# Ranking antibody variants against a bacterial Imm33 domain protein

The target is a bacterial protein containing an Imm33 immunity protein domain. Its binding site combines a polar, partly acidic surface with a hydrophobic patch, and the binder is an antibody Fv. Nothing here is measured in a lab: the structures and the verdict on each change all come from computation.

Target sequence: MINNSDFGGFIVSNNILEGKPIRYTFRDQSSIPQLNGWNLLSIEDDEEYLSDAANFKILGADSIYEIAPVMLEIFEAPYGTDLCWLYEEGVHVGFYDLIEERETTIEEILSSAK

Starting Fv: VH: QVQLQESGPGLVKPSETLSLTCTVSGFTNDVYLDHWVRQAPGKGLEWLGVIDSDETTKYNTPFTSRLTISVDTSKNQFSLKLSSVTAADTAVYYCARLGLLYQIHWGQGTLVTVSS VL: EIVLTQSPDFQSVTPKEKVTITCRASQSVENYLHWYQQKPDQSPKLLIKHISRLASGIPSRFSGSGSGTDFTLTINSLEAEDAATYYCQQDDGGRLTFGQGTKLEIK

This is the structural model for those sequences.
Amino acid sequence: MINNSDFGGFIVSNNILEGKPIRYTFRDQSSIPQLNGWNLLSIEDDEEYLSDAANFKILGADSIYEIAPVMLEIFEAPYGTDLCWLYEEGVHVGFYDLIEERETTIEEILSSAK
Amino acid sequence: QVQLQESGPGLVKPSETLSLTCTVSGFTNDVYLDHWVRQAPGKGLEWLGVIDSDETTKYNTPFTSRLTISVDTSKNQFSLKLSSVTAADTAVYYCARLGLLYQIHWGQGTLVTVSS
Amino acid sequence: EIVLTQSPDFQSVTPKEKVTITCRASQSVENYLHWYQQKPDQSPKLLIKHISRLASGIPSRFSGSGSGTDFTLTINSLEAEDAATYYCQQDDGGRLTFGQGTKLEIK
Repeated sequence: MINNSDFGGFIVSNNILEGKPIRYTFRDQSSIPQLNGWNLLSIEDDEEYLSDAANFKILGADSIYEIAPVMLEIFEAPYGTDLCWLYEEGVHVGFYDLIEERETTIEEILSSAK
Repeated sequence: QVQLQESGPGLVKPSETLSLTCTVSGFTNDVYLDHWVRQAPGKGLEWLGVIDSDETTKYNTPFTSRLTISVDTSKNQFSLKLSSVTAADTAVYYCARLGLLYQIHWGQGTLVTVSS
Repeated sequence: EIVLTQSPDFQSVTPKEKVTITCRASQSVENYLHWYQQKPDQSPKLLIKHISRLASGIPSRFSGSGSGTDFTLTINSLEAEDAATYYCQQDDGGRLTFGQGTKLEIK
């Protein structure tokens, strides 16, 4: 298990923690030193929901491993990475790259790292 | 509803210390950064410094010898002290809190005039 | 230390026109570039965060783009209420730097 302090904190919507599916994942640089820049949002997180920081939690890598282990596989993707989660029959099967506007793979996501 | 309110004297004499407090209400997250920013009349925004919840501070280089930012978490307040003020320190002073998802909340600003 | 230089300093514009404001950083920044709007006697208001993400409640006529050292704020169809001063801002580990500002007025 990878050390949580080496990964920092992920921002996760409370809707996801309450069982709603993850829809969006993006990496933005943060000035808060505990944060690694990764954000996980549900499709139910509308504009009003997003405007309230109380609707979000910070999770470490151990907690992320239990709910979204693929985030650890793509962890090194560069800031600005912007992805939509694709599902088949309720199972996560891949990502759509919202910047390049096409389906992508974990290998391609990581290969964009500089 | 998150609100920030600056408070303190609006008039300060040259060579004295400018002291302001920002009171935060309606903020329920414990991860944030607290900034002070000022704006001289007719001029642009100037960052003064930041304090995090661990009380670690960073100050803009021109102010490192004169500026102290502190926090009182029990009152949900953070403060600014700027020593040895001159007329050049006349400005509107803003406090701001940066939370998760880059949600930033600004106070309304308070004018501090440095004059005899 | 990072310096942000905006262009132009001032622009007088007609409603419904497209407006472009640029911000040049003295060295490459990552996606830590933001845009603020400020009207007279008001606090700064965040418009765009991380180059291109609209802040909550901001109309879609605002957009941001750029990379490296060159960044652009675009107002596609100017409204009268958009008369304000605009600032780009970067964040380097909690240290903020603002551009000098661009004032937009309505003709």

HC and LC mark the antibody's heavy and light chain residues, numbered sequentially along each chain, and unprefixed residues belong to the target. At the start, the LC lies against D28, Q29, S31 and D82, while the HC covers I11, I32, F56 and I58. Each round is compared with the reference, meaning the best design so far.

## Round 1: LC S52R

LC S52, in CDR-L2, has no lasting contact with the target. Judged against the reference, the LC S52R variant's predicted hold is firmer, and it becomes the new reference.

The arginine forms a salt bridge with D82 and rests against I99, although LC E30 loses touch with Y79. A long, positive side chain probably helps by reaching an acidic group that serine cannot.

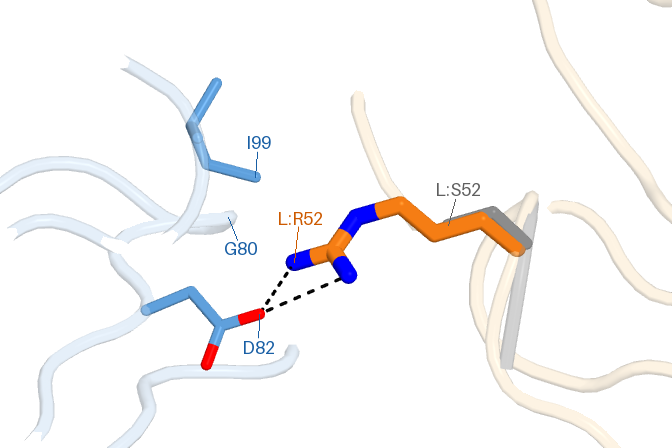
LC S52R is shown with G80, D82 and I99, with the old side chain gray, the new one orange and target residues blue. These views use one predicted model apiece and draw its polar contacts as dashes; only those that persist from model to model count as bonds in the text.

## Round 2: LC N31P/LC S56N

LC N31, in CDR-L1, hydrogen-bonds to D28 and the Q29 backbone, while LC S56, in CDR-L2, grazes E47 and S51. On this prediction, the pair would make binding much weaker, so the reference stands.

The variant cannot be placed reliably on the target, leaving no new contacts to read. Proline lacks asparagine's side-chain amide and constrains the loop, which makes it the likelier culprit, but neither replacement is tested alone.

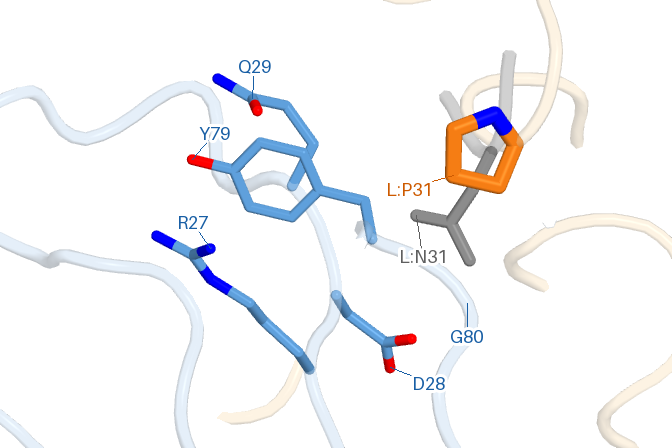
LC N31P is shown with R27, D28, Q29, Y79 and G80.

## Round 3: HC L33H/HC L100W

HC L33, in CDR-H1, lies against S31 and I32, and HC L100, in CDR-H3, against I11 and I58. Compared with the reference, the pair is predicted to reduce affinity and is dropped.

The histidine keeps only S31, while the tryptophan adds A53, F56 and K57. Nearby, HC L101 trades N39 for A53, HC V31 leaves I58, and HC Q103 loses its hydrogen bond to the L50 backbone. The bulky ring may displace its neighbors, and the more polar histidine may suit I32 poorly.

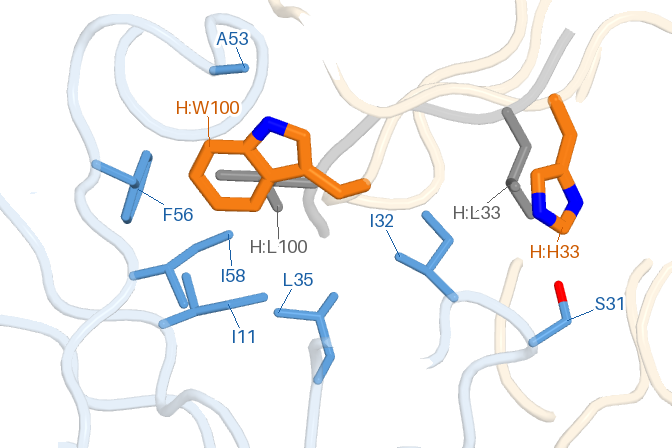
HC L33H/HC L100W is shown with I11, S31, I32, L35, A53, F56 and I58.

## Round 4: LC Y32F/LC R52S

LC Y32, in CDR-L1, lies along Q29, S30 and S31 and hydrogen-bonds to S31, while LC R52 engages D82 and I99. When these replacements enter the reference, predicted binding holds about steady, and neither is kept.

Phenylalanine preserves the packing but has no hydroxyl for hydrogen bonding. The serine loses the arginine's contacts, and LC N31 loses its bonds to D28 and Q29. Given round 1, the phenylalanine may offset the missing arginine, but the contacts don't show how.

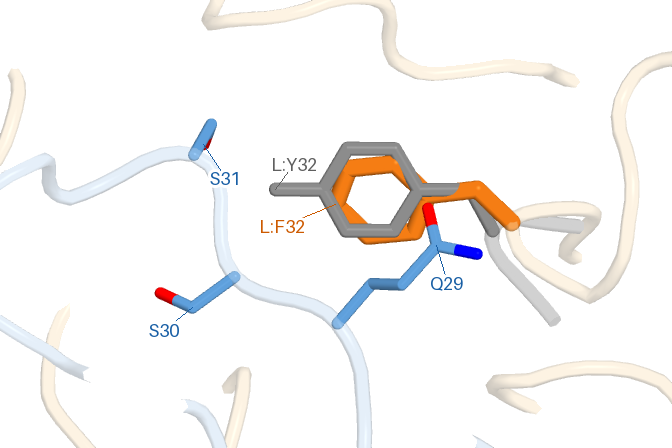
LC Y32F is shown with Q29, S30 and S31.

## Round 5: LC R53F

LC R53, in CDR-L2, forms salt bridges with D28 and D82, hydrogen-bonds to Y24 and leans on F26. Modeling suggests that with LC R53F the binder loses a great deal of affinity, so the arginine stays.

No dependable bound arrangement emerges. Phenylalanine offers neither charge nor a side-chain hydrogen-bond donor, so the likely cost is leaving the aspartates without an important partner.

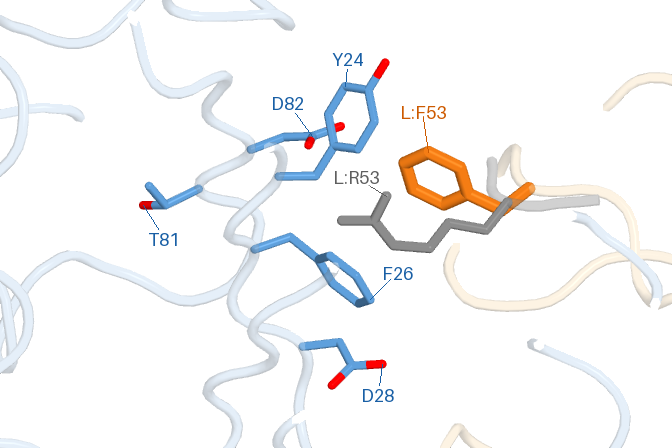
LC R53F is shown with Y24, F26, D28, T81 and D82.

## Round 6: LC Y32T/LC G93D

LC Y32 spans Q29 to S31 and hydrogen-bonds to S31, which LC G93, in CDR-L3, only brushes. The predicted effect of changing both is a tighter hold, and this variant becomes the reference.

The threonine touches just Q29, the aspartate remains marginal at S31, and LC E30 regains Y79. A smaller residue may let CDR-L1 settle better, or replacing glycine may steady CDR-L3. Either way, the tyrosine's hydrogen bonds look dispensable.

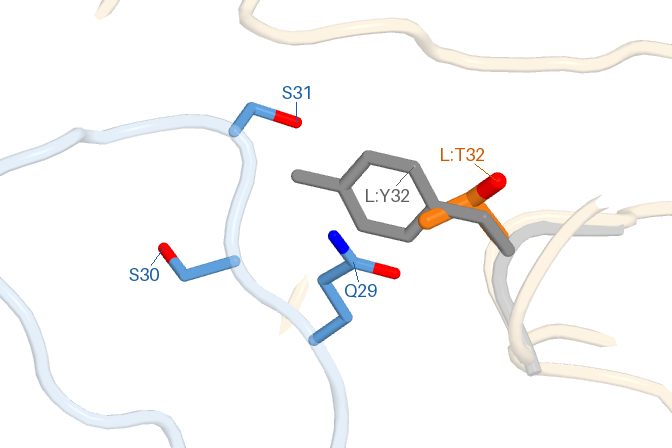
LC Y32T is shown with Q29, S30 and S31.

## Round 7: HC F27M/HC T28L

In CDR-H1, HC F27 makes no consistent target contact and HC T28 skims A54. Against the reference, the variant's computed hold is neither firmer nor looser, and it is set aside.

Neither new side chain engages the target, which probably explains the tolerance.

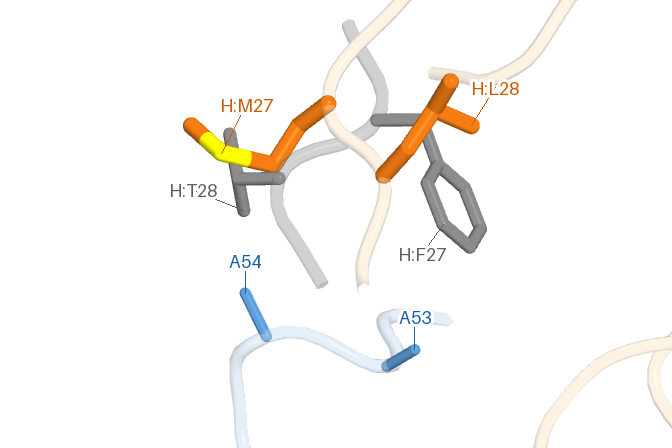
HC F27M/HC T28L is shown with A53 and A54.

## Round 8: LC E30A/LC R53N

LC E30, in CDR-L1, touches Q29 and Y79, while LC R53 meets F26 and pairs with D28 and D82. By this prediction, the replacements would weaken binding, so they are not kept.

The alanine retains Q29, but the asparagine hardly reaches D28, and LC R52 also loses its salt bridge to D82. New contacts from LC D91 to S31 and LC D92 to Q29 don't make up for it. Round 5 points to the lost arginine, though the alanine may contribute.

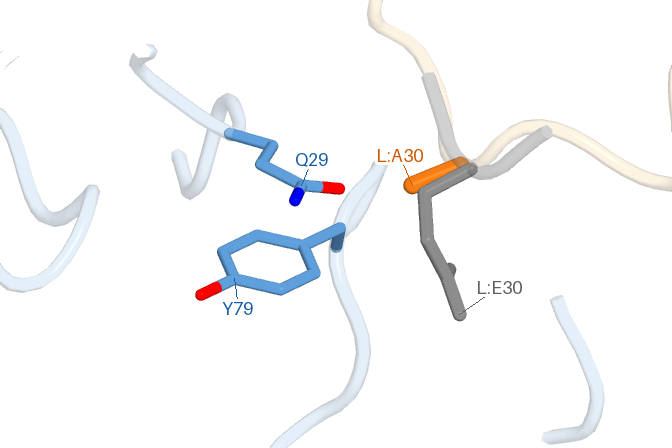
LC E30A is shown with Q29 and Y79.

## Round 9: HC Q103S/LC N31E

HC Q103, in CDR-H3, hydrogen-bonds to the L50 backbone and touches S51. LC N31 bonds to D28 and the Q29 backbone and rests on Y79. With both replacements introduced, modeled binding declines, and the reference is unchanged.

The serine only grazes A53. The glutamate lies against Y79 and G80 without asparagine's hydrogen bonds, LC E30 loses its contacts, and framework residue LC G57 loses its backbone bond to E47. Charge repulsion near D28 and serine's short reach are both plausible causes.

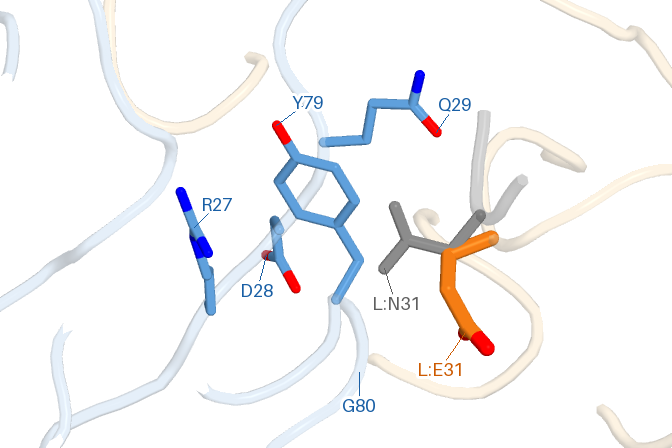
LC N31E is shown with R27, D28, Q29, Y79 and G80.

## Round 10: LC H50Y/LC D93H

LC H50, in CDR-L2, sits against D28 and hydrogen-bonds to it and to the Q29 backbone. LC D93 just reaches S31. Modeling suggests the binder roughly retains its affinity with this pair, which is not carried forward.

Tyrosine keeps the D28 packing and the Q29 bond, so the lost bond to D28 seems to matter little. The new histidine stays peripheral, brushing Q29, S30 and S31.

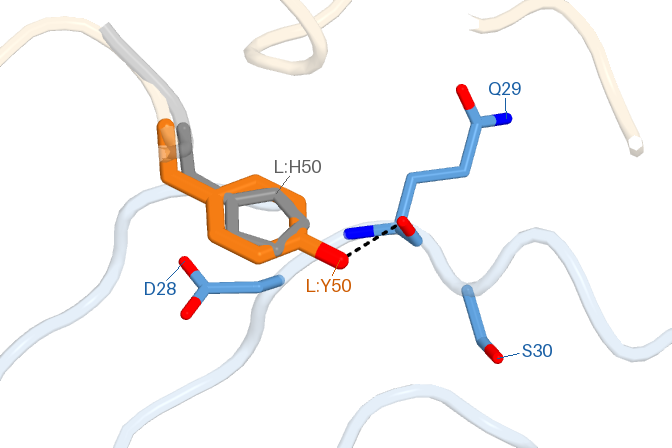
LC H50Y is shown with D28, Q29 and S30.

## Round 11: HC N29L/LC T32S

HC N29, in CDR-H1, hydrogen-bonds to the A53 backbone, and LC T32 touches Q29. The computed effect of the change is a tighter hold, making this the new reference.

The leucine nestles against A53, and the serine hydrogen-bonds to Q29. HC F27 now reaches A54, HC L100 adds L35 and LC S56 bonds to E47, while HC V31 leaves I32. Nonpolar packing at A53, the new bond at Q29, or both could be responsible.

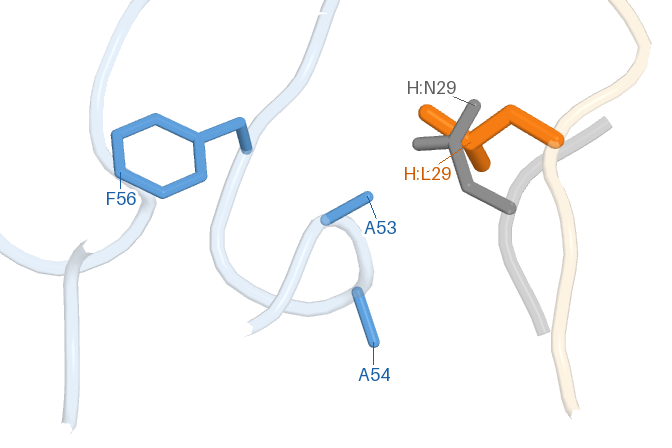
HC N29L is shown with A53, A54 and F56.

## Round 12: HC F27I/LC N31G

HC F27 rests on A54, and LC N31 engages D28, Q29 and Y79. Judged against the reference, this variant's predicted hold is looser, and it is dropped.

Neither new residue keeps hold of the target. LC E30 also leaves Q29, and LC S56 loses its bond to E47. Since HC F27M is tolerated in round 7, suspicion falls on the missing asparagine, although the phenylalanine now has a contact to lose.

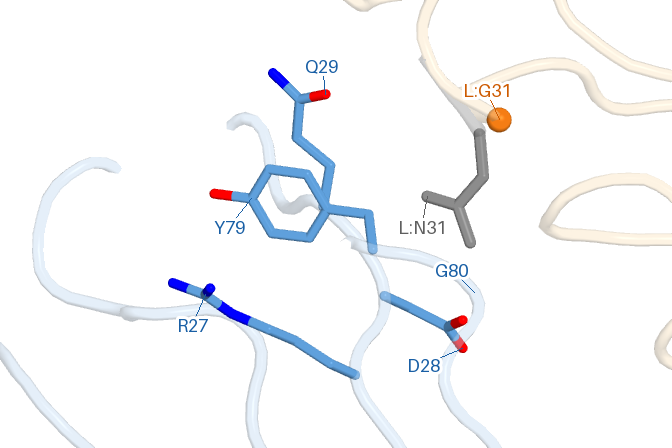
LC N31G is shown with R27, D28, Q29, Y79 and G80.

## Round 13: LC R52D/LC D92M

In the current reference, LC R52 hydrogen-bonds to the G80 backbone and touches I99, while LC D92, in CDR-L3, bonds to Q29. On this prediction, the pair would make binding weaker, so the reference stands.

The new aspartate finds no partner, the methionine touches Q29 without bonding, and LC E30 slips off Q29. A negative charge near D82 is plausibly unfavorable, but its effect cannot be separated from the lost hydrogen bonds.

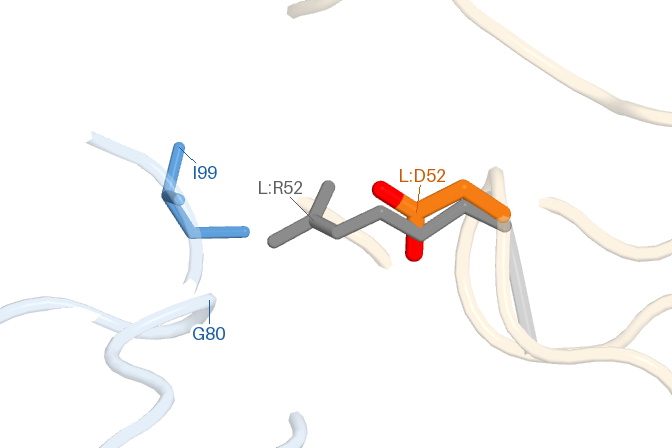
LC R52D is shown with G80 and I99.

## Round 14: HC L101V

HC L101, in CDR-H3, sits among I11, N39 and F56. When valine takes its place, predicted binding declines, and leucine is retained.

Valine keeps I11 and F56 but misses N39. Elsewhere, HC Q103 gains A53 and LC S56 loses its bond to E47. The shorter, beta-branched side chain probably fills this spot less well.

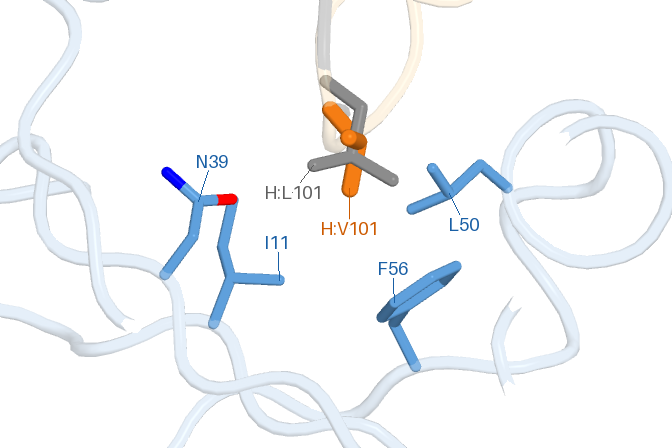
HC L101V is shown with I11, N39, L50 and F56.

## Round 15: HC L33V

HC L33 contacts S31 and I32. Modeling suggests that with valine the binder keeps about the same affinity, and the reference stays.

The valine touches only I32, while HC V31 gains L35 and HC L98 gains I32. Preserving nonpolar cover over I32 may be enough here.

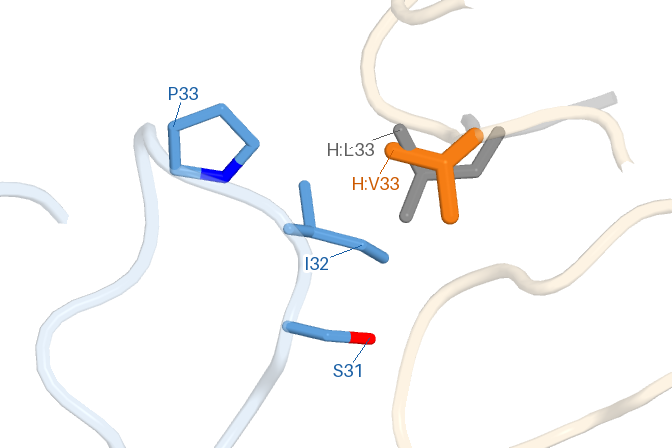
HC L33V is shown with S31, I32 and P33.

## Round 16: HC Y32V/HC L101M

HC Y32, in CDR-H1, skims I32, and HC L101 meets I11, N39 and F56. The predicted hold after this change is neither tighter nor looser, and the pair is not adopted.

The valine makes no lasting contact, the methionine keeps I11 and F56, and HC Q103 leaves S51. Methionine misses N39 just as valine does in round 14, so side-chain length or shape likely explains that decline better than the N39 contact does.

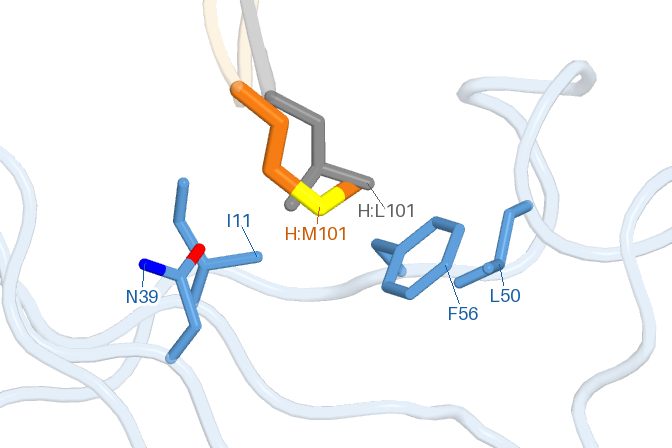
HC L101M is shown with I11, N39, L50 and F56.

## The best design and what the target wants

The overall best is the round 11 variant, which carries HC N29L/LC Y32S/LC S52R/LC G93D relative to the start. It is predicted to bind far better than the starting Fv, and its interface is modeled with confidence.

Final Fv: VH: QVQLQESGPGLVKPSETLSLTCTVSGFTLDVYLDHWVRQAPGKGLEWLGVIDSDETTKYNTPFTSRLTISVDTSKNQFSLKLSSVTAADTAVYYCARLGLLYQIHWGQGTLVTVSS VL: EIVLTQSPDFQSVTPKEKVTITCRASQSVENSLHWYQQKPDQSPKLLIKHIRRLASGIPSRFSGSGSGTDFTLTINSLEAEDAATYYCQQDDDGRLTFGQGTKLEIK

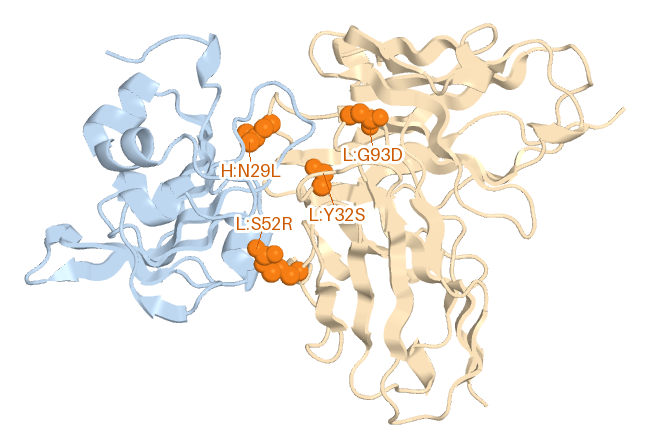
The final complex shows the target in pale blue and the binder in pale orange, with side chains that differ from the start as orange spheres.

On the polar side, the predictions favor arginine at LC 53 to pair with D28 and D82, and more modestly at LC 52, near G80, D82 and I99. Asparagine appears best at LC 31, bonding to D28 and Q29, although it is only ever replaced alongside another residue. The top variants have a small hydroxyl-bearing residue at LC 32, while LC 50 seems to accept histidine or tyrosine.

On the hydrophobic side, they favor medium-sized nonpolar residues: leucine at HC 100 against I11, L35 and I58, leucine or methionine at HC 101 against I11 and F56, leucine or valine at HC 33 over I32, and possibly leucine at HC 29 beside A53.

The predictions argue most clearly against removing LC R53 or shortening HC L101 to valine. Paired replacements add more tentative warnings against proline, glycine or glutamate at LC 31, aspartate at LC 52, and tryptophan at HC 100 combined with histidine at HC 33.